The starting design is an 86-residue minibinder that lays its first helix across a DUF1828 domain-containing protein from Catenibacterium, with a loop near its C-terminus reaching in alongside.

Target sequence: MLNYQKLLMPYKNFKGEHMIVYAFVHNRSYKLSDQASTITNLIDTYQLDADKKEKISAICYMHDARIRQNEIVMNIDDDELYIKLNEFGKMLVEIENIFTQESAYSQ

Starting binder sequence: GVTEEEYEKYLIKATTLILKLLRKVLKLEEGPSEEVKKEIEEVREGIKELIEILKSEKDSSLDHIIKVLELINEDPKENLGKDFLQ

Here is the predicted structure of the unmutated complex.
């Protein structure tokens, strides 16, 4: 039996696809991971400069998430699962919005 | 029909129960425990309750969630940790 579950999140990425997240199961906690898909998919379409890297890091920090070689992870205590599952998905949307919503500011 | 907000809540709740069940089934595999067996049955009862709620909505957009929960609840060892929530 695998110690993880591939999850179909209720949020869609910028391509209109359901976000996919992996949940790894430990004795008293969970680890959520996007398996680097968020940043990898974004850099196929957008430019990743130092300003965007800083914004991504700030969003991750605000949600107690970590970024490592484009992989975004969040450790979750057992009693926080429902809230943090939702927060992780919304955080990934926030990260994508750095790229997709920059043009919303008319210049 | 259900709103997009209601769909999101149902999917996250189902996912929460699936992950709780997975952790407890893995814990039971580390050694027999009547406490863990009781906890598993509590989660399975929660899954049954969610299935009934989802069915009561009479909305086909929930059919995938219902099917996955029914499969997992019927045979957790066979169906947990599989790639079926796509």
């Amino acid at each position: 039996m695998l110690n993880y579950q591939k999850l179909l999140m209720p949020y869609k990425n910028f391509k209109g696809e359901h976000m996919i997240v992996y949940a790894f199961v430990h004795n008293r906690s969970y680890k959520l991971s996007d398996q680097a898909s968020t940043i990898t998919n974004l850099i196929d379409t957008y430019q990743l400069d130092a300003d965007k890297k800083e914004k991504i890091s700030a969003i991750c920090y605000m949600h107690d998430a970590r970024i490592r070689q484009n992989e975004i992870v969040m450790n979750i205590d057992d009693d926080e699962l429902y809230i943090k599952l939702n927060e992780f998905g919304k955080m990934l949307v926030e990260i994508e919005n750095i790229f997709t919503q920059e043009s919303a500011y008319s210049q | 029909g259900v709103t997009e907000e209601e769909y999101e809540k149902y999917l996250i709740k189902a996912t929460t129960l699936i992950l709780k069940l997975l952790r407890k089934v893995l814990k039971l595999e580390e050694g027999p425990s009547e406490e863990v067996k009781k906890e598993i049955e509590e989660v399975r009862e929660g899954i049954k309750e969610l299935i009934e709620i989802l069915k009561s909505e009479k909305d086909s957009s929930l059919d995938h969630i219902i099917k996955v929960l029914e499969l997992i609840n019927e045979d957790p060892k066979e169906n947990l940790g599989k790639d079926f929530l796509q």

At one end of that helix, binder E8, L11 and I12 gather around target P10. In the middle, binder L19 sits among target Q5, A23, Y30, L81 and L85, and binder R23 forms a salt bridge with target D78. Further along, binder L22, V25 and L26 meet the target's N-terminus, while the binder's loop runs past target Q5 and K6.

All the structures and binding effects described here are computed predictions, not laboratory measurements. Each mutant is built on the parent sequence, meaning the best design so far, and is compared with it.

## G81K

Does G81K cost us any predicted binding?

Result: Yes, modelled binding weakens. Binder G81 hydrogen-bonds to target Q5 through its backbone. Lysine gives up that bond and rests against target M1, while binder V25 and K77 lose M1 and binder I18 loses Q5. Glycine may allow a close approach that a long side chain prevents.

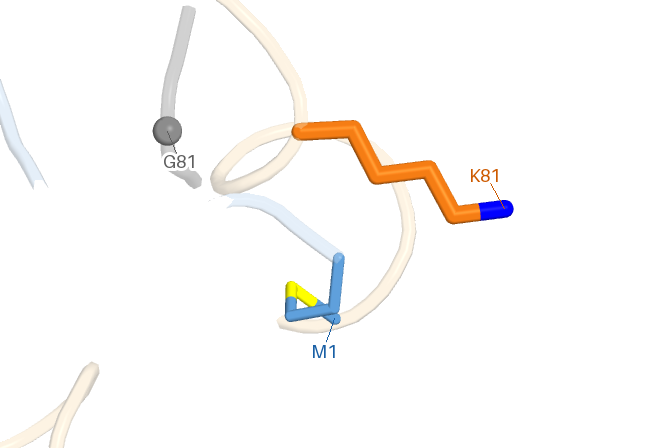
G81K beside target M1, with the old binder overlaid on the new pose, the old side chain gray, the new one orange and the target blue. Dashes in these pictures mark polar contacts in a single prediction; the discussion ignores those that don't recur across predictions.

## E8I + V25L

Is the predicted effect of E8I + V25L on affinity positive, negative or null?

Result: Negative, in the model. Binder I8 keeps target P10 and adds N86, and binder L25 still touches target M1. Nearby contacts shuffle: binder Y7 gains target P10, but binder L11 and I12 both lose it. That rearrangement may be the cost, though neither mutation can be blamed alone.

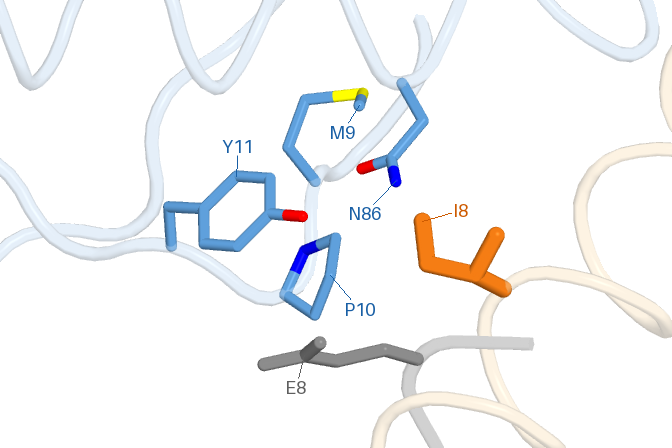
E8I with target M9, P10, Y11 and N86.

## L19G + L85V

Does L19G + L85V reduce the binder's predicted affinity?

Result: Yes, computed affinity falls sharply. The model finds no reliable placement for this mutant. Binder L85 only grazes target K6 and L8 in the parent sequence, whereas binder L19 fills a largely hydrophobic pocket. Emptying that pocket is the likelier cause, although the two changes are not separated.

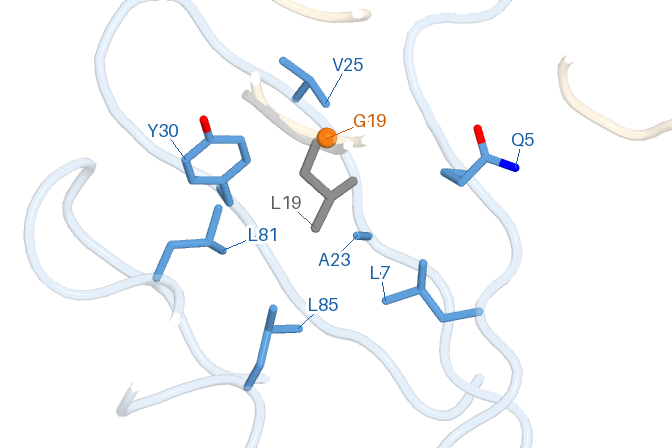
L19G overlaid on the parent pose, among target A23, Y30, L81 and L85.

## L19I

If L19I were the only difference from the parent sequence, would predicted binding stay the same?

Result: No, it is expected to drop steeply. Again there is no dependable pose. Isoleucine is as large and greasy as leucine but branches closer to the backbone, which suggests that the pocket by target A23 and Y30 is sensitive to shape.

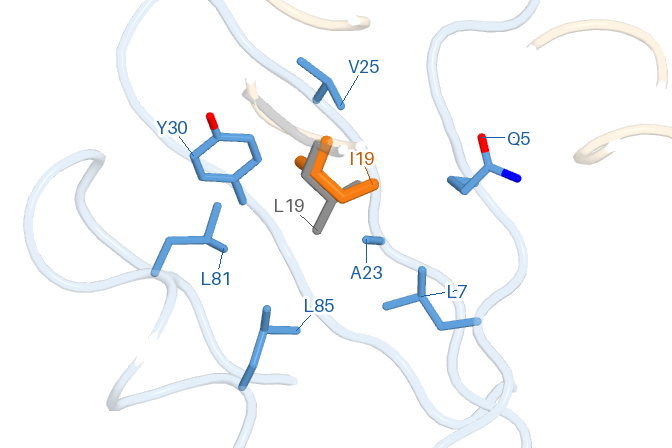
L19I overlaid on the parent pose, among target A23, Y30, L81 and L85.

## G81E

Does G81E hurt or help modelled binding?

Result: It hurts predicted binding badly. The parent's backbone hydrogen bond to target Q5 gives way to a complex too uncertain to read. Both a positive and a negative side chain fare worse here, so glycine's small size or flexibility probably matters.

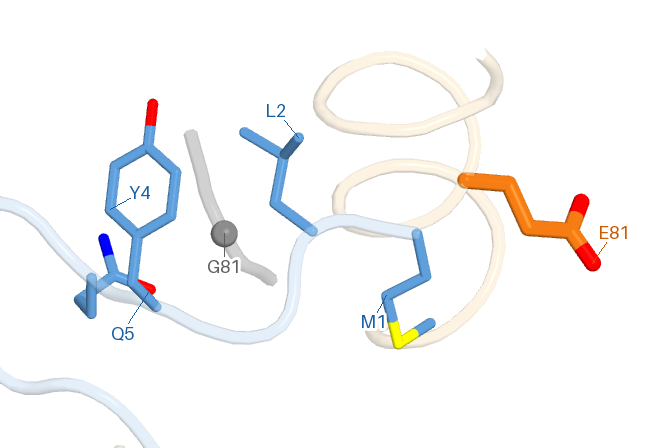
G81E overlaid on the parent pose, near target M1, L2, Y4 and Q5.

## V25R

Which way does predicted affinity move with V25R?

Result: Far downward, in the model. Binder V25 lies against target M1, but arginine finds no lasting partner and the binder sits differently. A long, charged side chain seems a poor substitute for a compact hydrophobic one beside methionine.

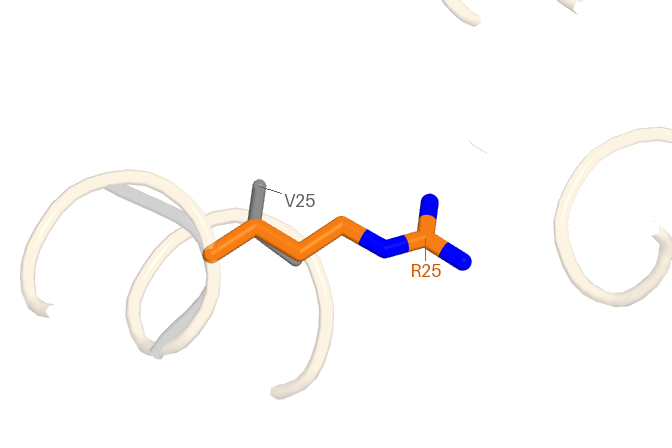
V25R with the old binder overlaid on the new pose and no target residue near enough to draw.

## T16L

Does T16L cost anything in predicted binding?

Result: Yes, some computed binding is lost. Leucine keeps threonine's contact with target L81 and adds Y82, and binder R23 gains hydrogen bonds to the target backbone. However, binder I12 and L19 both come off target L85. The extra bulk may ease these neighbours out of place.

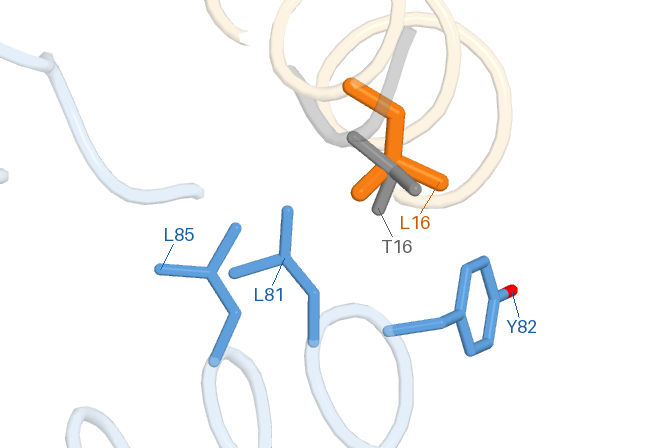
T16L with target L81, Y82 and L85.

## L26M

Is L26M positive, negative or null for predicted affinity?

Result: Negative, as computed. Binder L26 touches target M1, N3 and V25, and methionine keeps only the last two. Leucine's forked tip may cover this patch better than an unbranched chain does.

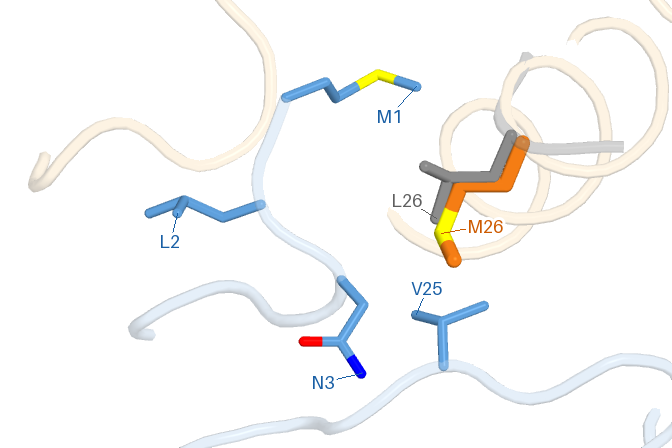
L26M with target M1, L2, N3 and V25.

## D83Y

Does D83Y lower the expected affinity?

Result: Yes, the predicted decrease is large. Binder D83 forms a salt bridge with target K6. Tyrosine, being neutral, cannot replace it and makes no consistent contact, and the binder adopts another pose. The charge pair plausibly anchors the loop.

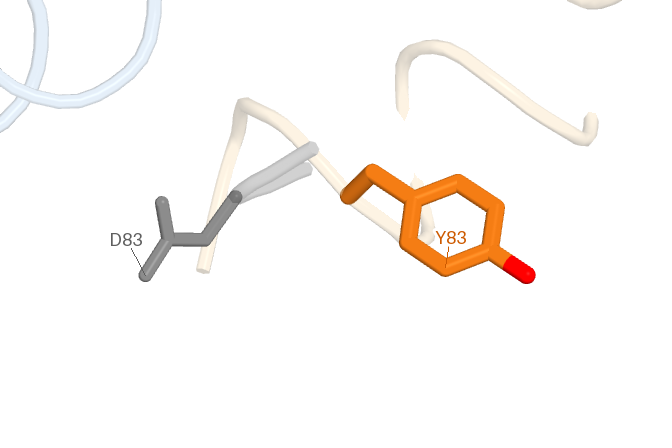
D83Y with the old binder overlaid on the new pose and no target residue within drawing range.

## Q86M

With Q86M as the only change, would modelled binding remain the same?

Result: No, it is predicted to decrease. Glutamine and methionine both merely brush target L8 from the binder's last position, so the contacts do not explain the loss.

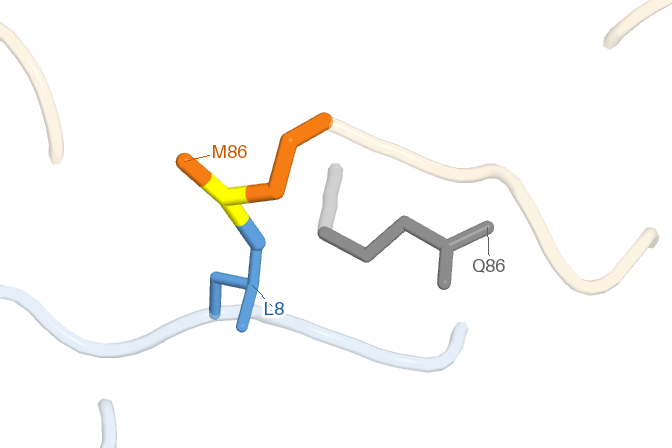
Q86M beside target L8.

## I12S

Does I12S help or hurt predicted binding?

Result: It hurts greatly in the model. Binder I12 spans target P10, Y82 and L85, and with serine the binder cannot be placed with confidence. A small polar side chain presumably leaves that hydrophobic surface uncovered.

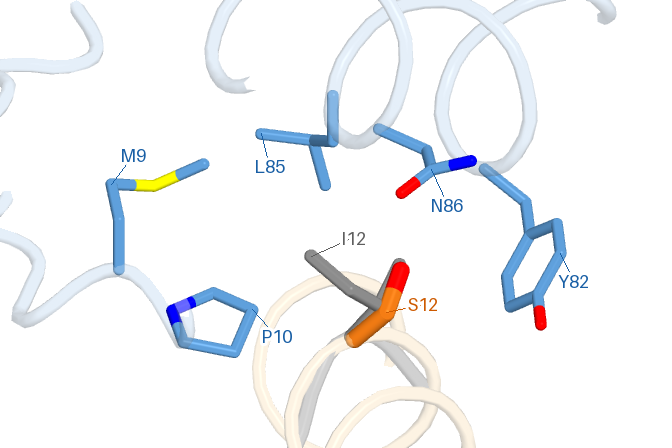
I12S overlaid on the parent pose, near target P10, Y82, L85 and N86.

## L11S

In which direction does L11S move computed affinity?

Result: Upward, by prediction, and this mutant becomes the parent sequence. Serine still touches target P10, while binder Y7 now reaches P10 too and binder E8 meets target Y11. Replacing leucine may let this end of the helix settle more comfortably against the target's loop.

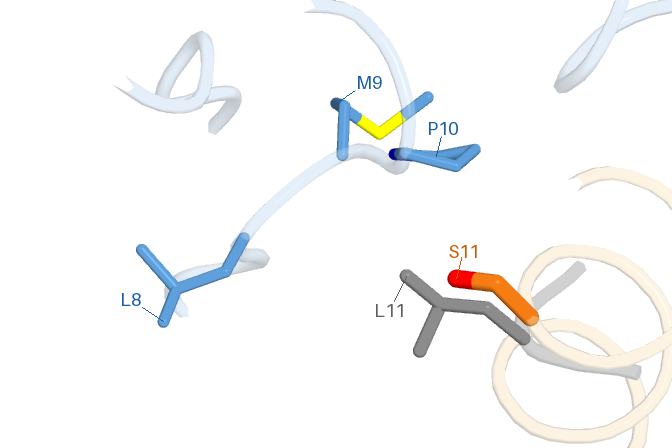
L11S with target L8, M9 and P10.

## S11M + L85Y

Does S11M + L85Y cost us any modelled binding?

Result: No, it gains predicted binding, and both mutations are carried forward. Binder M11 keeps serine's contact with target P10, so position 11 evidently need not be small. Binder L85 has no stable contact in the parent sequence, whereas tyrosine lies along target K6, L7 and L8. Elsewhere, binder L22 loses target M1. A broad ring covering the strand is an appealing explanation, but neither mutation is tested alone.

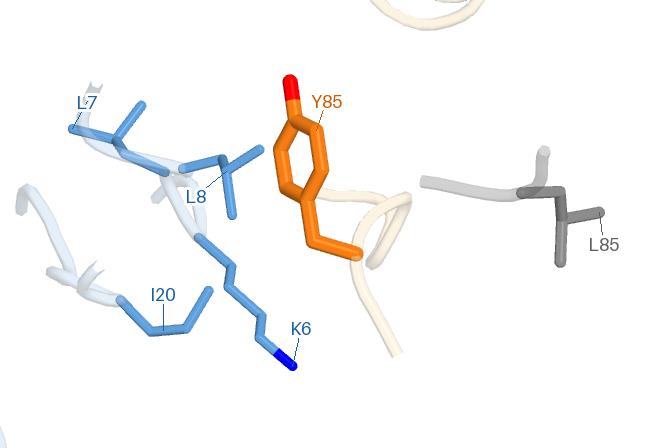
L85Y with target K6, L7, L8 and I20, the old binder overlaid on the new pose.

## I12M + L19F

Is the computed effect of I12M + L19F positive, negative or null?

Result: Strongly negative for predicted affinity. In the parent sequence, binder I12 covers target P10, Y82 and L85, and binder L19 nestles among target L7, A23, Y30, L81 and L85. The mutant has no trustworthy pose. Both replacements are hydrophobic, so poor fit is a likely cause, at either position or both.

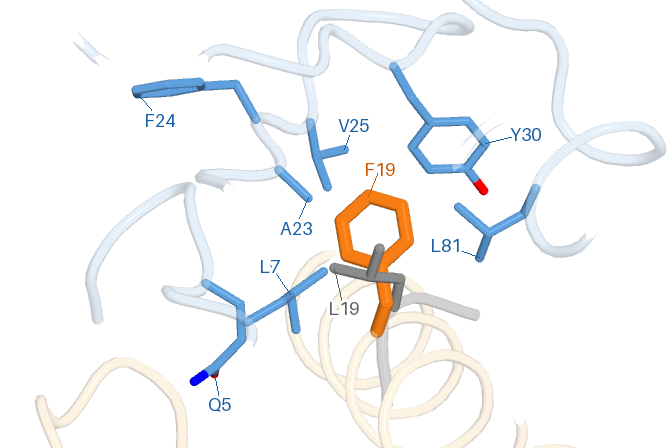
L19F among target L7, A23, V25, Y30 and L81.

## L22Y

Does L22Y reduce predicted affinity?

Result: Yes, modelled affinity drops a long way. Binder L22 touches target Y4 and V25. Tyrosine adds target M1 and Q5, plus hydrogen bonds to the backbone of target L2 and Y4. Despite these and other gains, binder L26 loses target N3, binder K77 loses target M1, and binder K82 loses its hydrogen bond to target Q5. The ring may make room for itself by displacing the target's N-terminus.

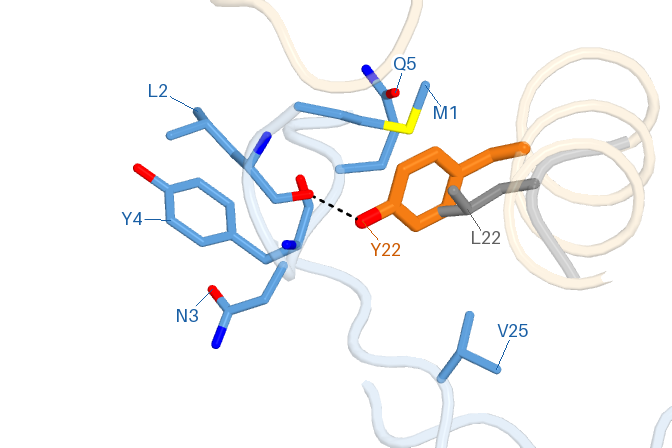
L22Y with target M1 through Q5 and V25.

## L22F

If only L22F separated a mutant from the parent sequence, would predicted binding hold?

Result: No, it is expected to fall sharply. Phenylalanine also touches more than leucine does, adding target M1, N3 and Q5, yet binder L26 and K77 again lose target N3 and M1. Since this ring has no hydroxyl, aromatic bulk looks like the shared problem.

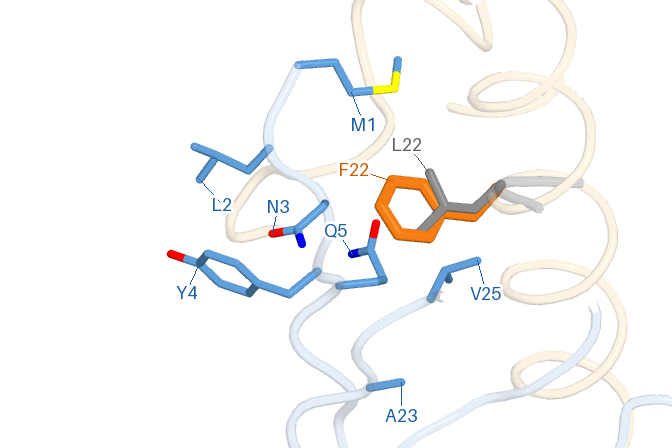
L22F with target M1 through Q5, A23 and V25.

## K38E

Does K38E hurt or help computed binding?

Result: Neither, as predicted binding is about the same. Binder position 38 lies on the second helix, and neither residue keeps in touch with the target, which probably explains why reversing the charge matters so little. The parent sequence keeps K38.

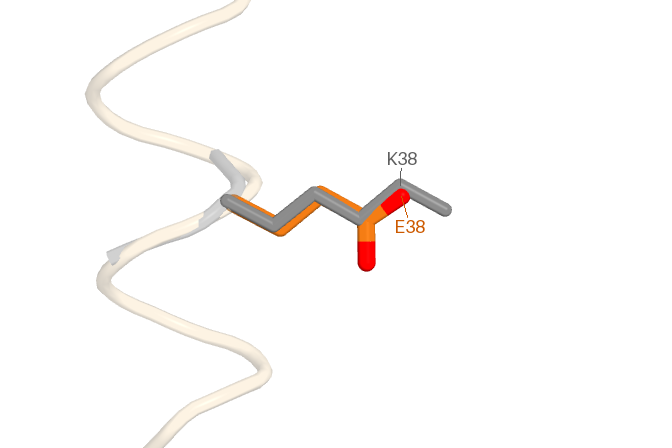
K38E, with no target residue close enough to show.

## T15N

Which way does expected affinity go with T15N?

Result: Upward in the model, and the mutation is kept. Binder T15 rests on target L7 and L85. Asparagine keeps L7, lets go of L85 and hydrogen-bonds to the backbone of target L8. Binder Y85 also gains a backbone hydrogen bond to target K6 and binder I12 reaches target N86, though binder L19 loses target L85. Asparagine's amide extends further than threonine's hydroxyl, which may let it satisfy the strand's backbone.

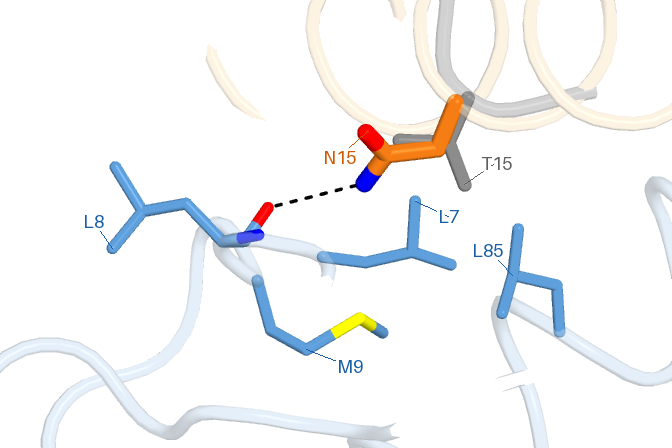
T15N with target L7, L8, M9 and L85.

## The resulting design

The best design carries L11M + T15N + L85Y relative to the start. Its predicted binding is far better, and its interface is modelled with confidence.

Final binder sequence: GVTEEEYEKYMIKANTLILKLLRKVLKLEEGPSEEVKKEIEEVREGIKELIEILKSEKDSSLDHIIKVLELINEDPKENLGKDFYQ

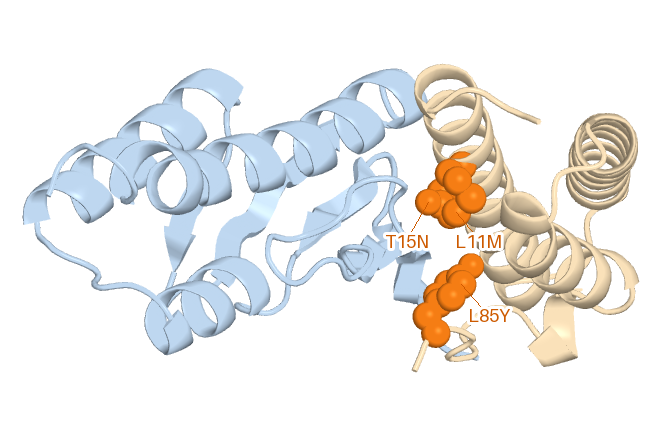
The whole final complex, with the target pale blue, the binder pale orange and the side chains that differ from the start as orange spheres.

## What this target wants

The predictions favor a helix with closely fitted aliphatic side chains: binder I12 against target P10 and Y82, binder L19 in the pocket by target A23 and Y30, and binder L22, V25 and L26 at the target's N-terminal end. Binder position 11 is more forgiving, with both serine and methionine appearing in improved designs.

Around that core, they favor polar groups with specific partners. Binder N15 bonds to the backbone of target L8, and binder D83 pairs with target K6. Binder R23 pairs with target D78, although no mutant tests it. In the binder's loop, the preferred design keeps glycine at 81 and lays a tyrosine at 85 along the target's strand.

On the binder, the predictions argue against a small polar residue at 12, reshaping L19, aromatic rings at 22, charges at 25 or 81, and giving up the D83 salt bridge. Leucine at 16 and methionine at 26 or 86 carry smaller penalties. Be wary of a larger side chain that gains contacts while its neighbours lose theirs, because touching more of this target can still mean weaker predicted binding.